Side-chain swaps in a minibinder against a sugar-phosphatase

An isoleucine on the N-terminal tail stood out at this site on a Lactobacillaceae sugar-phosphatase: a branched, greasy side chain on a loop, where backbone groups can be free to hydrogen bond. The site also took in strand and helix residues near the other end of the chain.

The target sequence was: MAISIKLVAIDIDGTLVNSDKQLTPAVKNAIVAAKKAGVKVVICSGRPFSGVKPLLEELNLMNQSDQYAVCFGGAMVQSTDGKVIDLKAISYKNYQDLELLARKKNLHFHAISQDKIFTSNRDIGHYTVYESRLVNLEIFYRTPEELSEEKLVKAMFIDDSKKLDEAMKDWADFAEFEDEVTFTKSAPFYLEANAKGVNKAAALKILAEHLQLKVSEIMAIGDEGNDLSMIEYAGLGVAMGNAIPAVKAAANVETQDNDHDGVAEAINKYILHAEAKA

The 68-residue helical minibinder started as: SDDDDLEEDREFLLNTFEDMTPAGRRNFFKNFGLSDALLDKLFDRDYTVEEFKELLKDPEFMAEVRKQ

Modelled complex:
């Protein structure tokens, strides 16, 4: 076929895994079959690679030079054996200035690389410890000067919600960064700073160029607002049955929800062309 | 062969079209590089499955979609 899917991008929560956070046998089998057919199966997640790794292991996609993951919401494109294909890092200058801003506002602060959390705080913030446990990354004390050669994926202001909200009332101080940085309030106690232009579609475009794939050869499956960019970008956008209305409106087709093997249905139908015959 | 590939492409397009909403159909073919002018002309209204099946017989349309 001259018209075929060569890469499928799949979100994790609400998409790849069911409501119990499990990969079902039907979904695993469809993904294994797609891989055998030569299709790249790419997990696209807000998580760092450490949070994607267990699913890649379960899918037999781990530690391979020709298998890929999109991590940190699109900031990182890497092979599953650890080679960085693309990284949208915050600049060292922006990191220094953000760290200084955190000190001026008396907020706890840390930055995250591919595989480490770095803090300049002598008293480690409670929410830095919480983040470390959540994403399974170790914490390292470093001065800002010691990070001049580090590639920093994101920075985070992390403190009690009242302190953080009070600091954010003077938004002019944060707005200075918005030409190069996007701020996201991902929790009451998190204000995240990422390089501008980070999203799943931008990451998939880079991966597609790396693999010499056309957009028409890309399928994307998702359910939530952070999937919208990749659903719109892909040649075949697939909304989960549990997807929000905006994702359903943007998608080309719908599949079953995540508790009824929607990912497996989509792969079997649009990649494997395996329509059941009676 | 090129004839077998063409028929497989037609079957894929027809089956996928049946699953799509009218808005989803337009966006799908935009990704094959059809111009907005052509898309406006072809998708000014909601095509039925039978109307799309007839469109797939047009060798100029198929050549344009397969250029992608």

All structures and changes in binding described here were computed, and none was measured. Each candidate was made from the best design so far, called the parent, and every swap was in the binder.

The first candidate was Asp19Glu, in helix 1. The starting design could not be placed reliably on the target, so Asp19 had no assignable partners. With the swap installed, the binder was predicted to be inferior. It had no dependable pose either, leaving the loss unexplained.

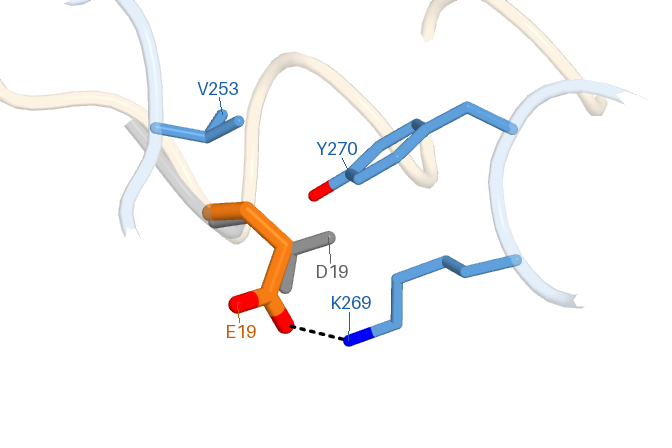
Asp19Glu near target Val253, Lys269 and Tyr270, with the old side chain gray, the new one orange and target residues blue. These views use one predicted model apiece and draw its polar contacts as dashes; the discussion ignores those that don't recur across predictions.

Asp19Asn + Gln68Met removed that aspartate's charge and made the binder's last residue nonpolar. The binder bearing both was expected to engage the target less tightly than the parent. Its placement remained uncertain, and neither swap could be blamed individually.

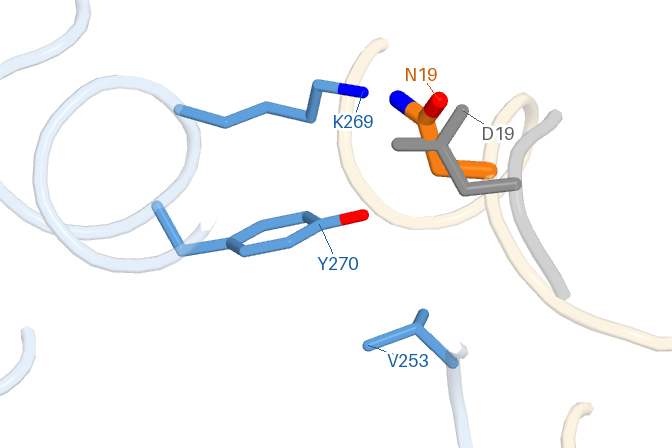
Asp19Asn near target Val253, Lys269 and Tyr270.

Leu13Met + Thr16Ser replaced two branched side chains in helix 1, again without known partners. The prediction flagged the pair as probably looser than the parent. Unbranched replacements offer a less defined packing surface, but there was no trustworthy pose to test that idea against.

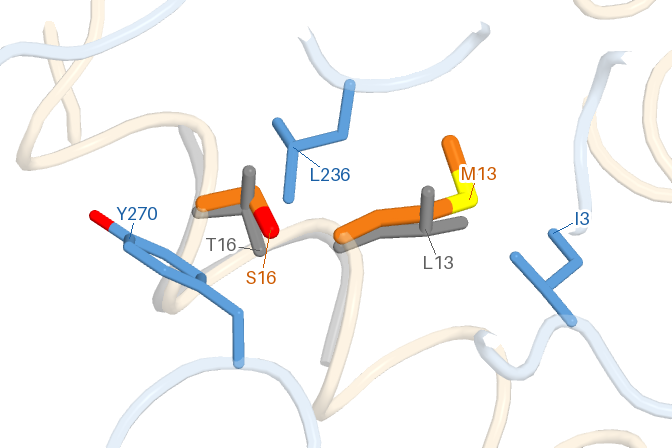
Leu13Met and Thr16Ser near target Ile3, Leu236 and Tyr270.

Leu42Tyr + Gln68Asn changed helix 3 and the C-terminus of the still unplaced starting design. With these installed, the binder was predicted to be superior, and it became the parent. A clear pose emerged, with the backbone of binder Asn68 hydrogen bonded to target Lys214, while Tyr42 made no consistent contact. A backbone bond needs no particular side chain, so the contacts did not reveal which swap helped.

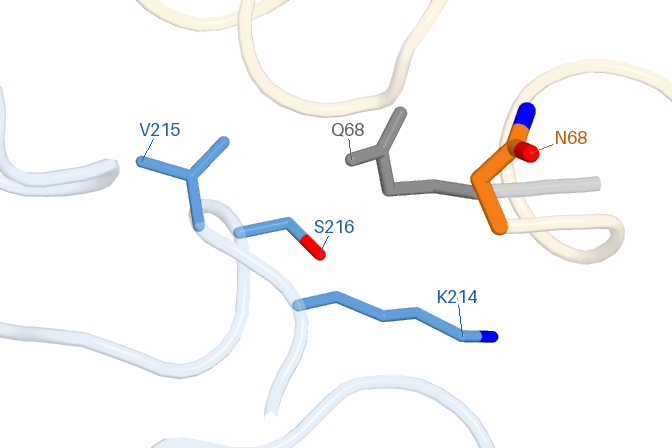
Gln68Asn near target Lys214, Val215 and Ser216.

Asp9Glu + Asp19Glu lengthened two acids in helix 1. Asp9 had rested against target Ala2 and Ile3, hydrogen bonding to their backbone. Asp19 had touched target Val253 and Tyr270, with a hydrogen bond to that tyrosine and a salt bridge to target Lys269. This candidate was modelled as binding far less tightly than the parent, and lost its defined pose. Since charge was conserved, the extra length probably misplaced one or both carboxylates.

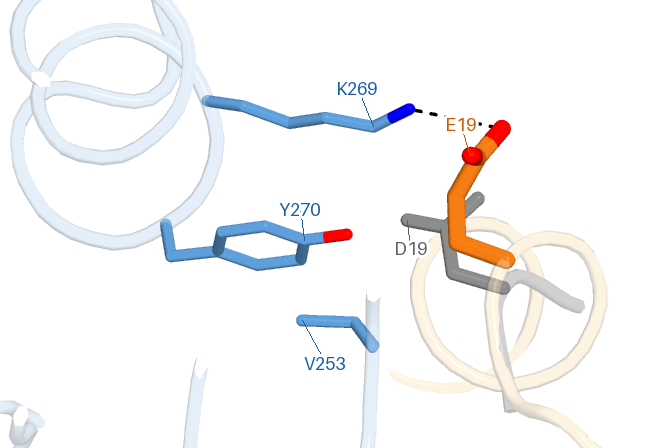
Asp19Glu beside target Val253, Lys269 and Tyr270.

Phe28Tyr added a hydroxyl to a helix 2 ring that lay against target Leu236. It was flagged as probably tighter in the prediction and was carried forward. Tyr28 kept that contact and also reached target Gly235 and Asn252, while binder Phe12 picked up target Tyr270. A ring with a polar tip plausibly suited a spot where a hydrophobic side chain bordered backbone and an amide.

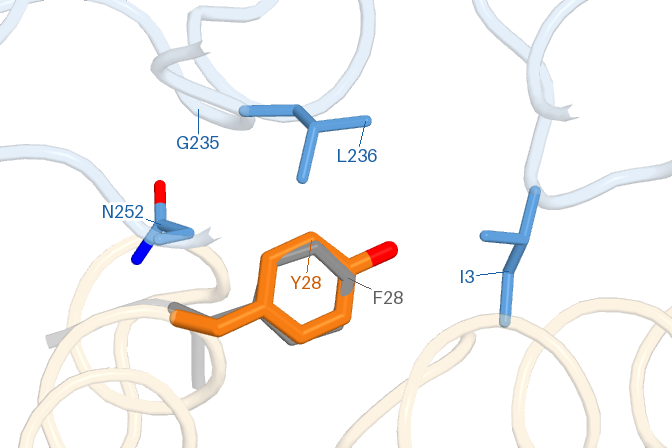
Phe28Tyr with target Ile3, Gly235, Leu236 and Asn252.

Tyr28Phe + Phe32Leu + Arg66Asn took that hydroxyl off and changed two other contact residues. Phe32, in helix 2, had touched target Ile3 and Ser216, and Arg66, in helix 5, had also leaned on Ile3. With all three installed, the binder was predicted to be far inferior. It no longer had a reliable placement. Undoing the tyrosine likely contributed, and the smaller residues may have left target Ile3 less covered.

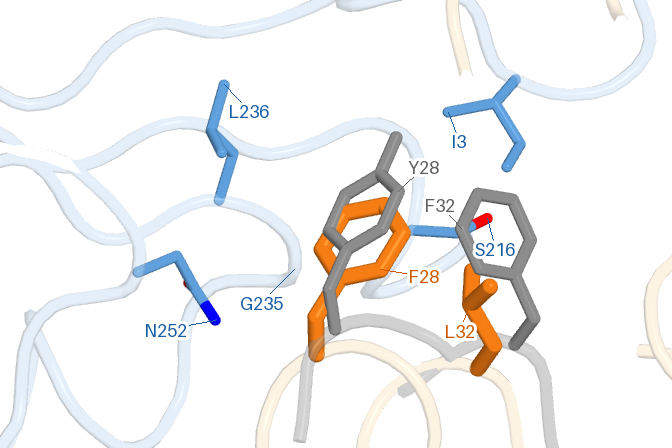
Tyr28Phe and Phe32Leu with target Ile3, Ser216, Gly235, Leu236 and Asn252.

Glu8Gln neutralized a helix 1 residue lying against target Met1. The binder bearing it was expected to engage about as tightly as the parent, which stayed in place. Gln8 made the same contact, suggesting that the charge mattered little there.

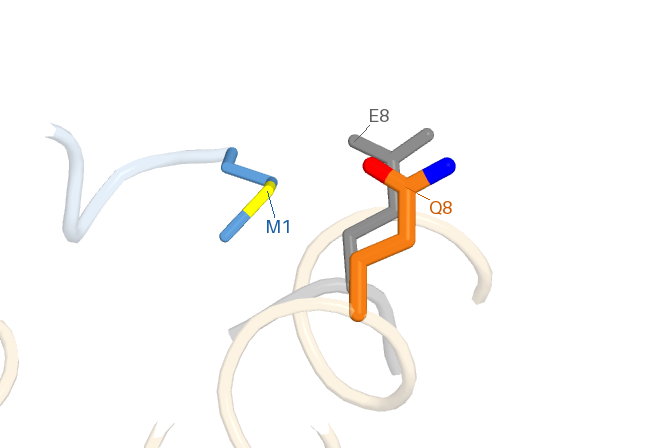
Glu8Gln beside target Met1.

Asn31Lys altered a helix 2 residue that touched target Gly235 and hydrogen bonded to the backbone of Ala234 and Gly235. The prediction marked it as probably tighter, and it joined the parent. Lys31 lay along target Ala234 and Gly235 and bonded to the backbone of Glu232 and Ala234. Its longer reach probably brought a positive charge to the end of a target helix, where unpaired carbonyls make good acceptors.

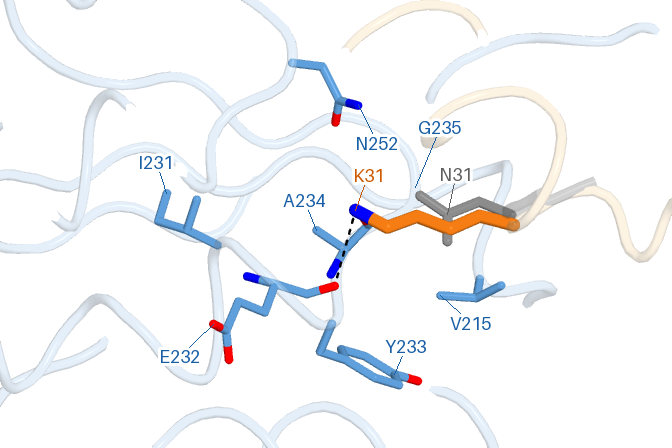
Asn31Lys with target Glu232, Ala234, Gly235 and their neighbors.

Leu13Ile moved the branch point of a helix 1 side chain that sat against target Ile3. With it installed, the binder was computed to be far inferior. Ile13 still touched the same residue, so the contacts did not explain the drop. Branching next to the backbone may have strained the helix or spoiled a close fit.

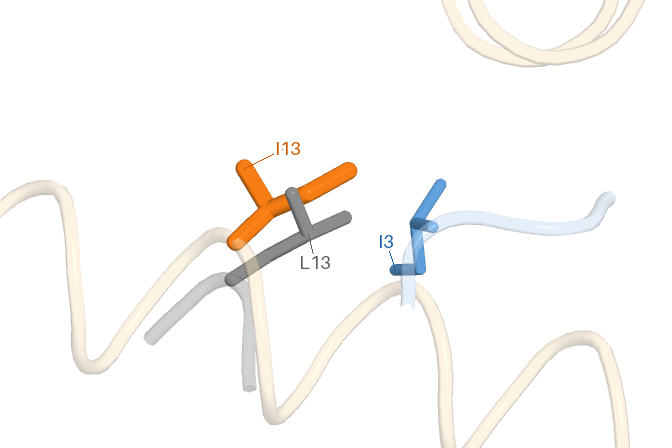
Leu13Ile beside target Ile3.

Asp9Glu + Val65Asp changed two residues facing the target's tail. Asp9 had contacted target Ala2 and Ile3 and bonded to the Ile3 backbone, while Val65, in helix 5, had only grazed Ile3. The binder bearing both was predicted to hold far less tightly. Neither new acid kept a regular contact, and the pose shifted. Binder Tyr28 left target Gly235 and Leu236, Lys31 traded target Glu232 for Asn252, and Asn27 reached the backbone of target Ala249 and Ala250. The lost bond to the tail or a new charge beside its isoleucine could have been responsible.

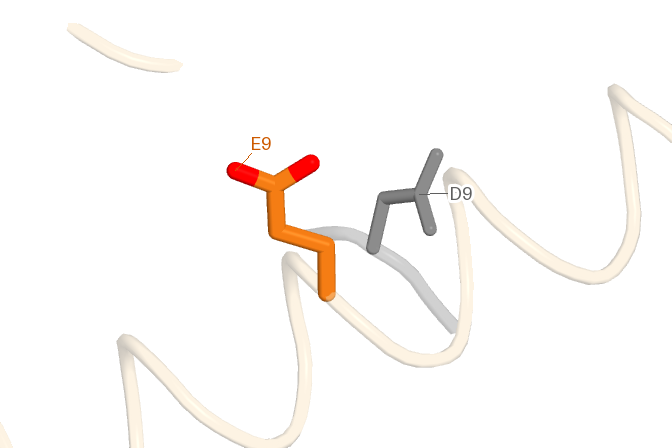
Asp9Glu, with the old binder laid onto the new pose and no target residue close enough to draw.

Glu11Ala + Phe32Gln replaced a helix 1 acid that touched target Lys277 and the helix 2 ring that met target Ile3 and Ser216. The pair was flagged as probably tighter in the modelling and was kept. Ala11 had no lasting contact, Gln32 retained only Ser216, and binder Asn27 and Lys31 gained hydrogen bonds to target Asn252. Helix 2 may have seated better, or alanine may have stabilized helix 1, but the swaps were not tried separately.

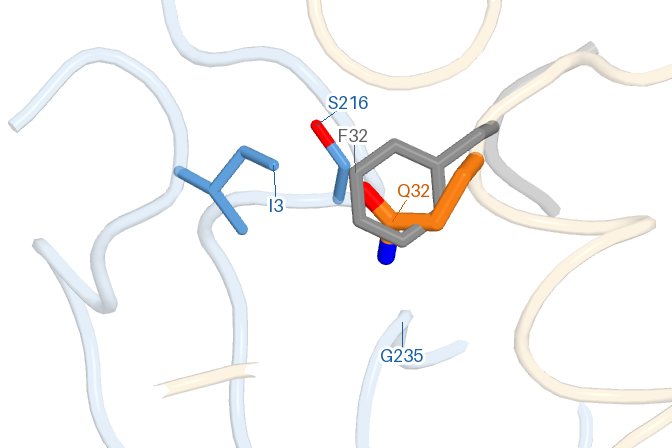
Phe32Gln with target Ile3, Ser216 and Gly235.

Asp9Glu + Met20Phe came next. In this parent, Asp9 had touched target Met1, Ala2 and Ile3, bonding to the backbone of the latter two, and Met20, in the loop after helix 1, had touched target Asn252. With both installed, the binder was predicted to be far inferior. Phe20 reached target Leu236, Asn252 and Val253, but Glu9 kept only Met1. The pose moved, pulling binder Leu13 off target Ile3 and Phe12 off target Tyr270 and His273. Glu9 had now appeared in three large losses, which made it a strong suspect, although it was never isolated.

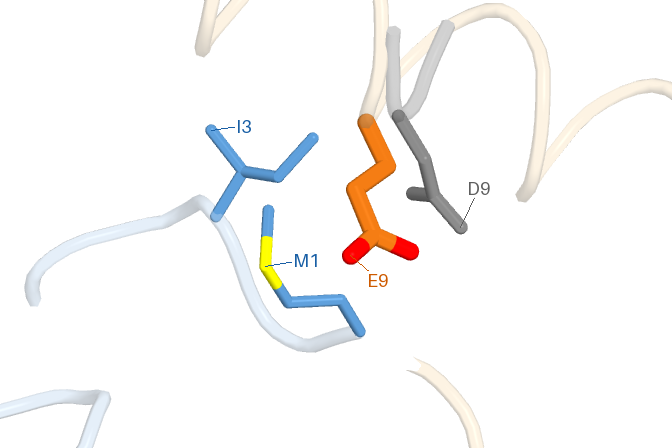
Asp9Glu near target Met1 and Ile3, with the old binder laid onto the new pose.

Val65Ala trimmed the helix 5 residue that brushed target Ile3. The binder bearing it was expected to engage less tightly than the parent. Ala65 still brushed Ile3 and the binder's Asn68 backbone gained a bond to target Ser216, but Asp9 and Asp19 lost their packing against target Ala2 and Lys269, respectively. Such distant changes suggested that valine helped support the binder's shape.

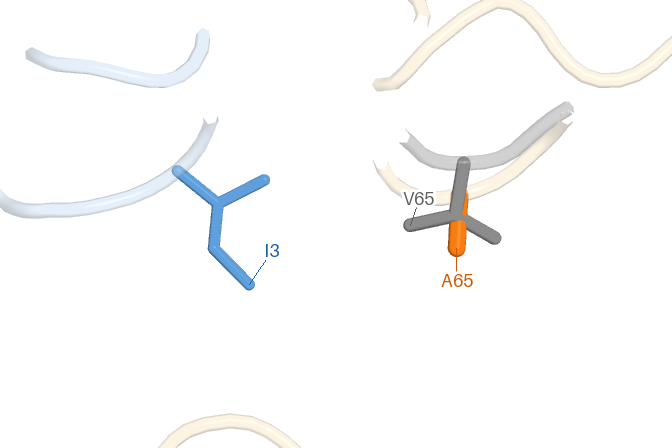
Val65Ala beside target Ile3.

Asp9Ser + Thr16Val shortened the residue bonded to the target's tail and removed the hydroxyl from a threonine lying against target Tyr270. The prediction flagged this as probably tighter, and it became the parent. Ser9 kept the contact and backbone bond with target Ile3, and Val16 touched both target Leu236 and Tyr270. Binder Asp5 and Glu8 gained contacts on the tail, while Phe12 and Asp19 lost packing on target Tyr270 and Lys269, respectively. Serine may have let the tail come closer, and valine may have better matched its hydrophobic neighbors. Either could have supplied the gain.

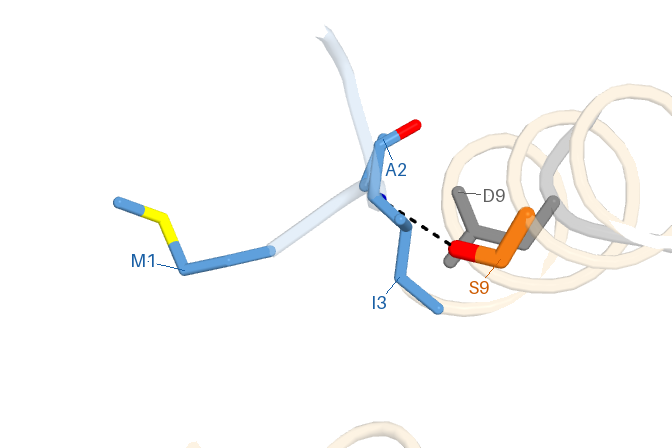
Asp9Ser with target Met1, Ala2 and Ile3.

Asn27Ser + Asp44Gly + Tyr47Ile changed a helix 2 residue hydrogen bonded to target Asn252 and two loop residues with no regular target contact. With these installed, the binder was predicted to be superior, and all three were kept. Ser27 only skimmed Asn252, and the loop residues still found no partner. The contacts did not account for the improvement, which may have arisen within the binder's own fold.

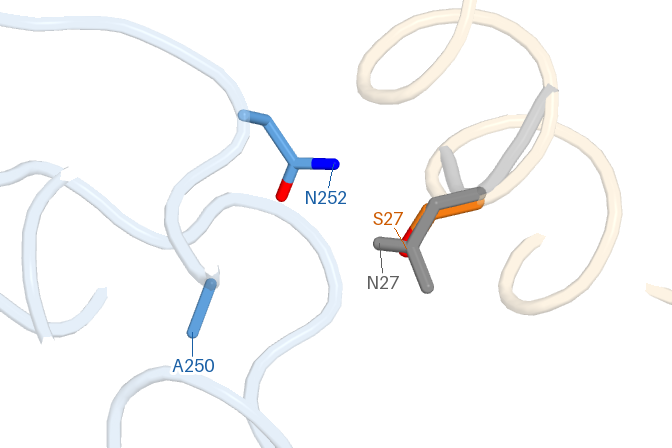
Asn27Ser near target Ala250 and Asn252.

Asn15Glu + Gly24His changed two hydrogen-bonding positions. Asn15, in helix 1, had bonded to the backbone of target Lys269, and Gly24, in helix 2, had used its own backbone to bond to target Asn252. The binder bearing them was modelled as engaging less tightly than the parent. Glu15 merely touched Lys269, while His24 contacted target Ala251 and Asn252 and bonded to the backbone of Ala249 and Ala251. Despite some added packing elsewhere, binder Met20 lost target Val253 and Lys31 lost its bond to Asn252. Glutamate's inability to donate a hydrogen bond, or crowding by histidine, may have outweighed the new contacts.

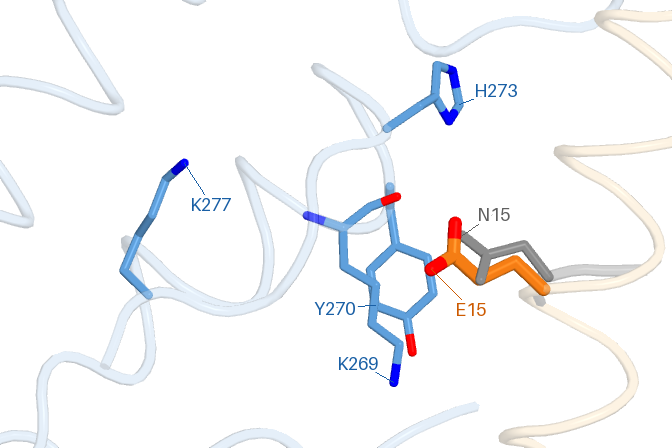
Asn15Glu with target Lys269, Tyr270, His273 and Lys277.

The best design overall was therefore the one completed by Asn27Ser + Asp44Gly + Tyr47Ile. It also carried Asp9Ser, Glu11Ala, Thr16Val, Phe28Tyr, Asn31Lys, Phe32Gln, Leu42Tyr and Gln68Asn, and was predicted to bind far better than the start, with a well-defined interface.

Its sequence was: SDDDDLEESRAFLLNVFEDMTPAGRRSYFKKQGLSDALLDKYFGRDITVEEFKELLKDPEFMAEVRKN

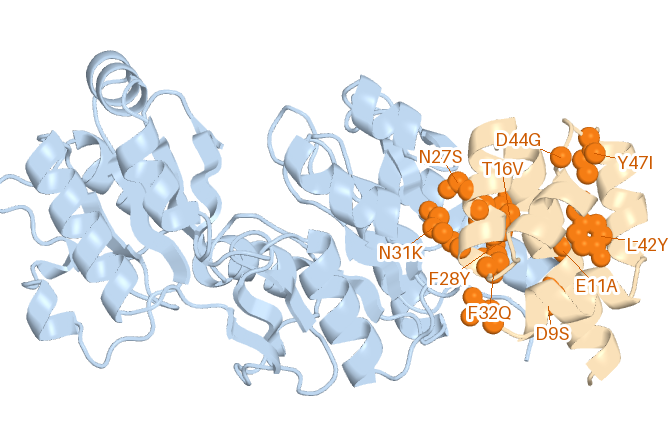
The final complex, with the target pale blue, the binder pale orange and side chains that differ from the start as orange spheres.

Taken together, the predictions favored a binder that held the target's tail by both side chain and backbone. Binder Phe12, Leu13 and Arg66 gathered around target Ile3, and a short polar residue at position 9, serine or aspartate, bonded to its backbone. Further along helix 1, the favored design placed a small hydrophobe, Val16, against target Leu236 and Tyr270, a donor, Asn15, at the backbone of target Lys269, and a short acid, Asp19, by that lysine and tyrosine.

On helix 2, the best-supported preferences, each shown by a single swap, were tyrosine at 28 over target Gly235 and Leu236, and lysine at 31 reaching the backbone of target Glu232 and Ala234. Binder position 32 did not need a ring, and Gly24 and Asn68 made their bonds through the backbone.

The predictions argued directly against isoleucine at binder position 13, glutamate at 19 and alanine at 65. From combined swaps only, they also cautioned against glutamate at 9, an acid at 15 or 65, and bulk at 24. They favored side chains of matching length and shape, and neither conserved chemistry nor added contacts guaranteed that fit.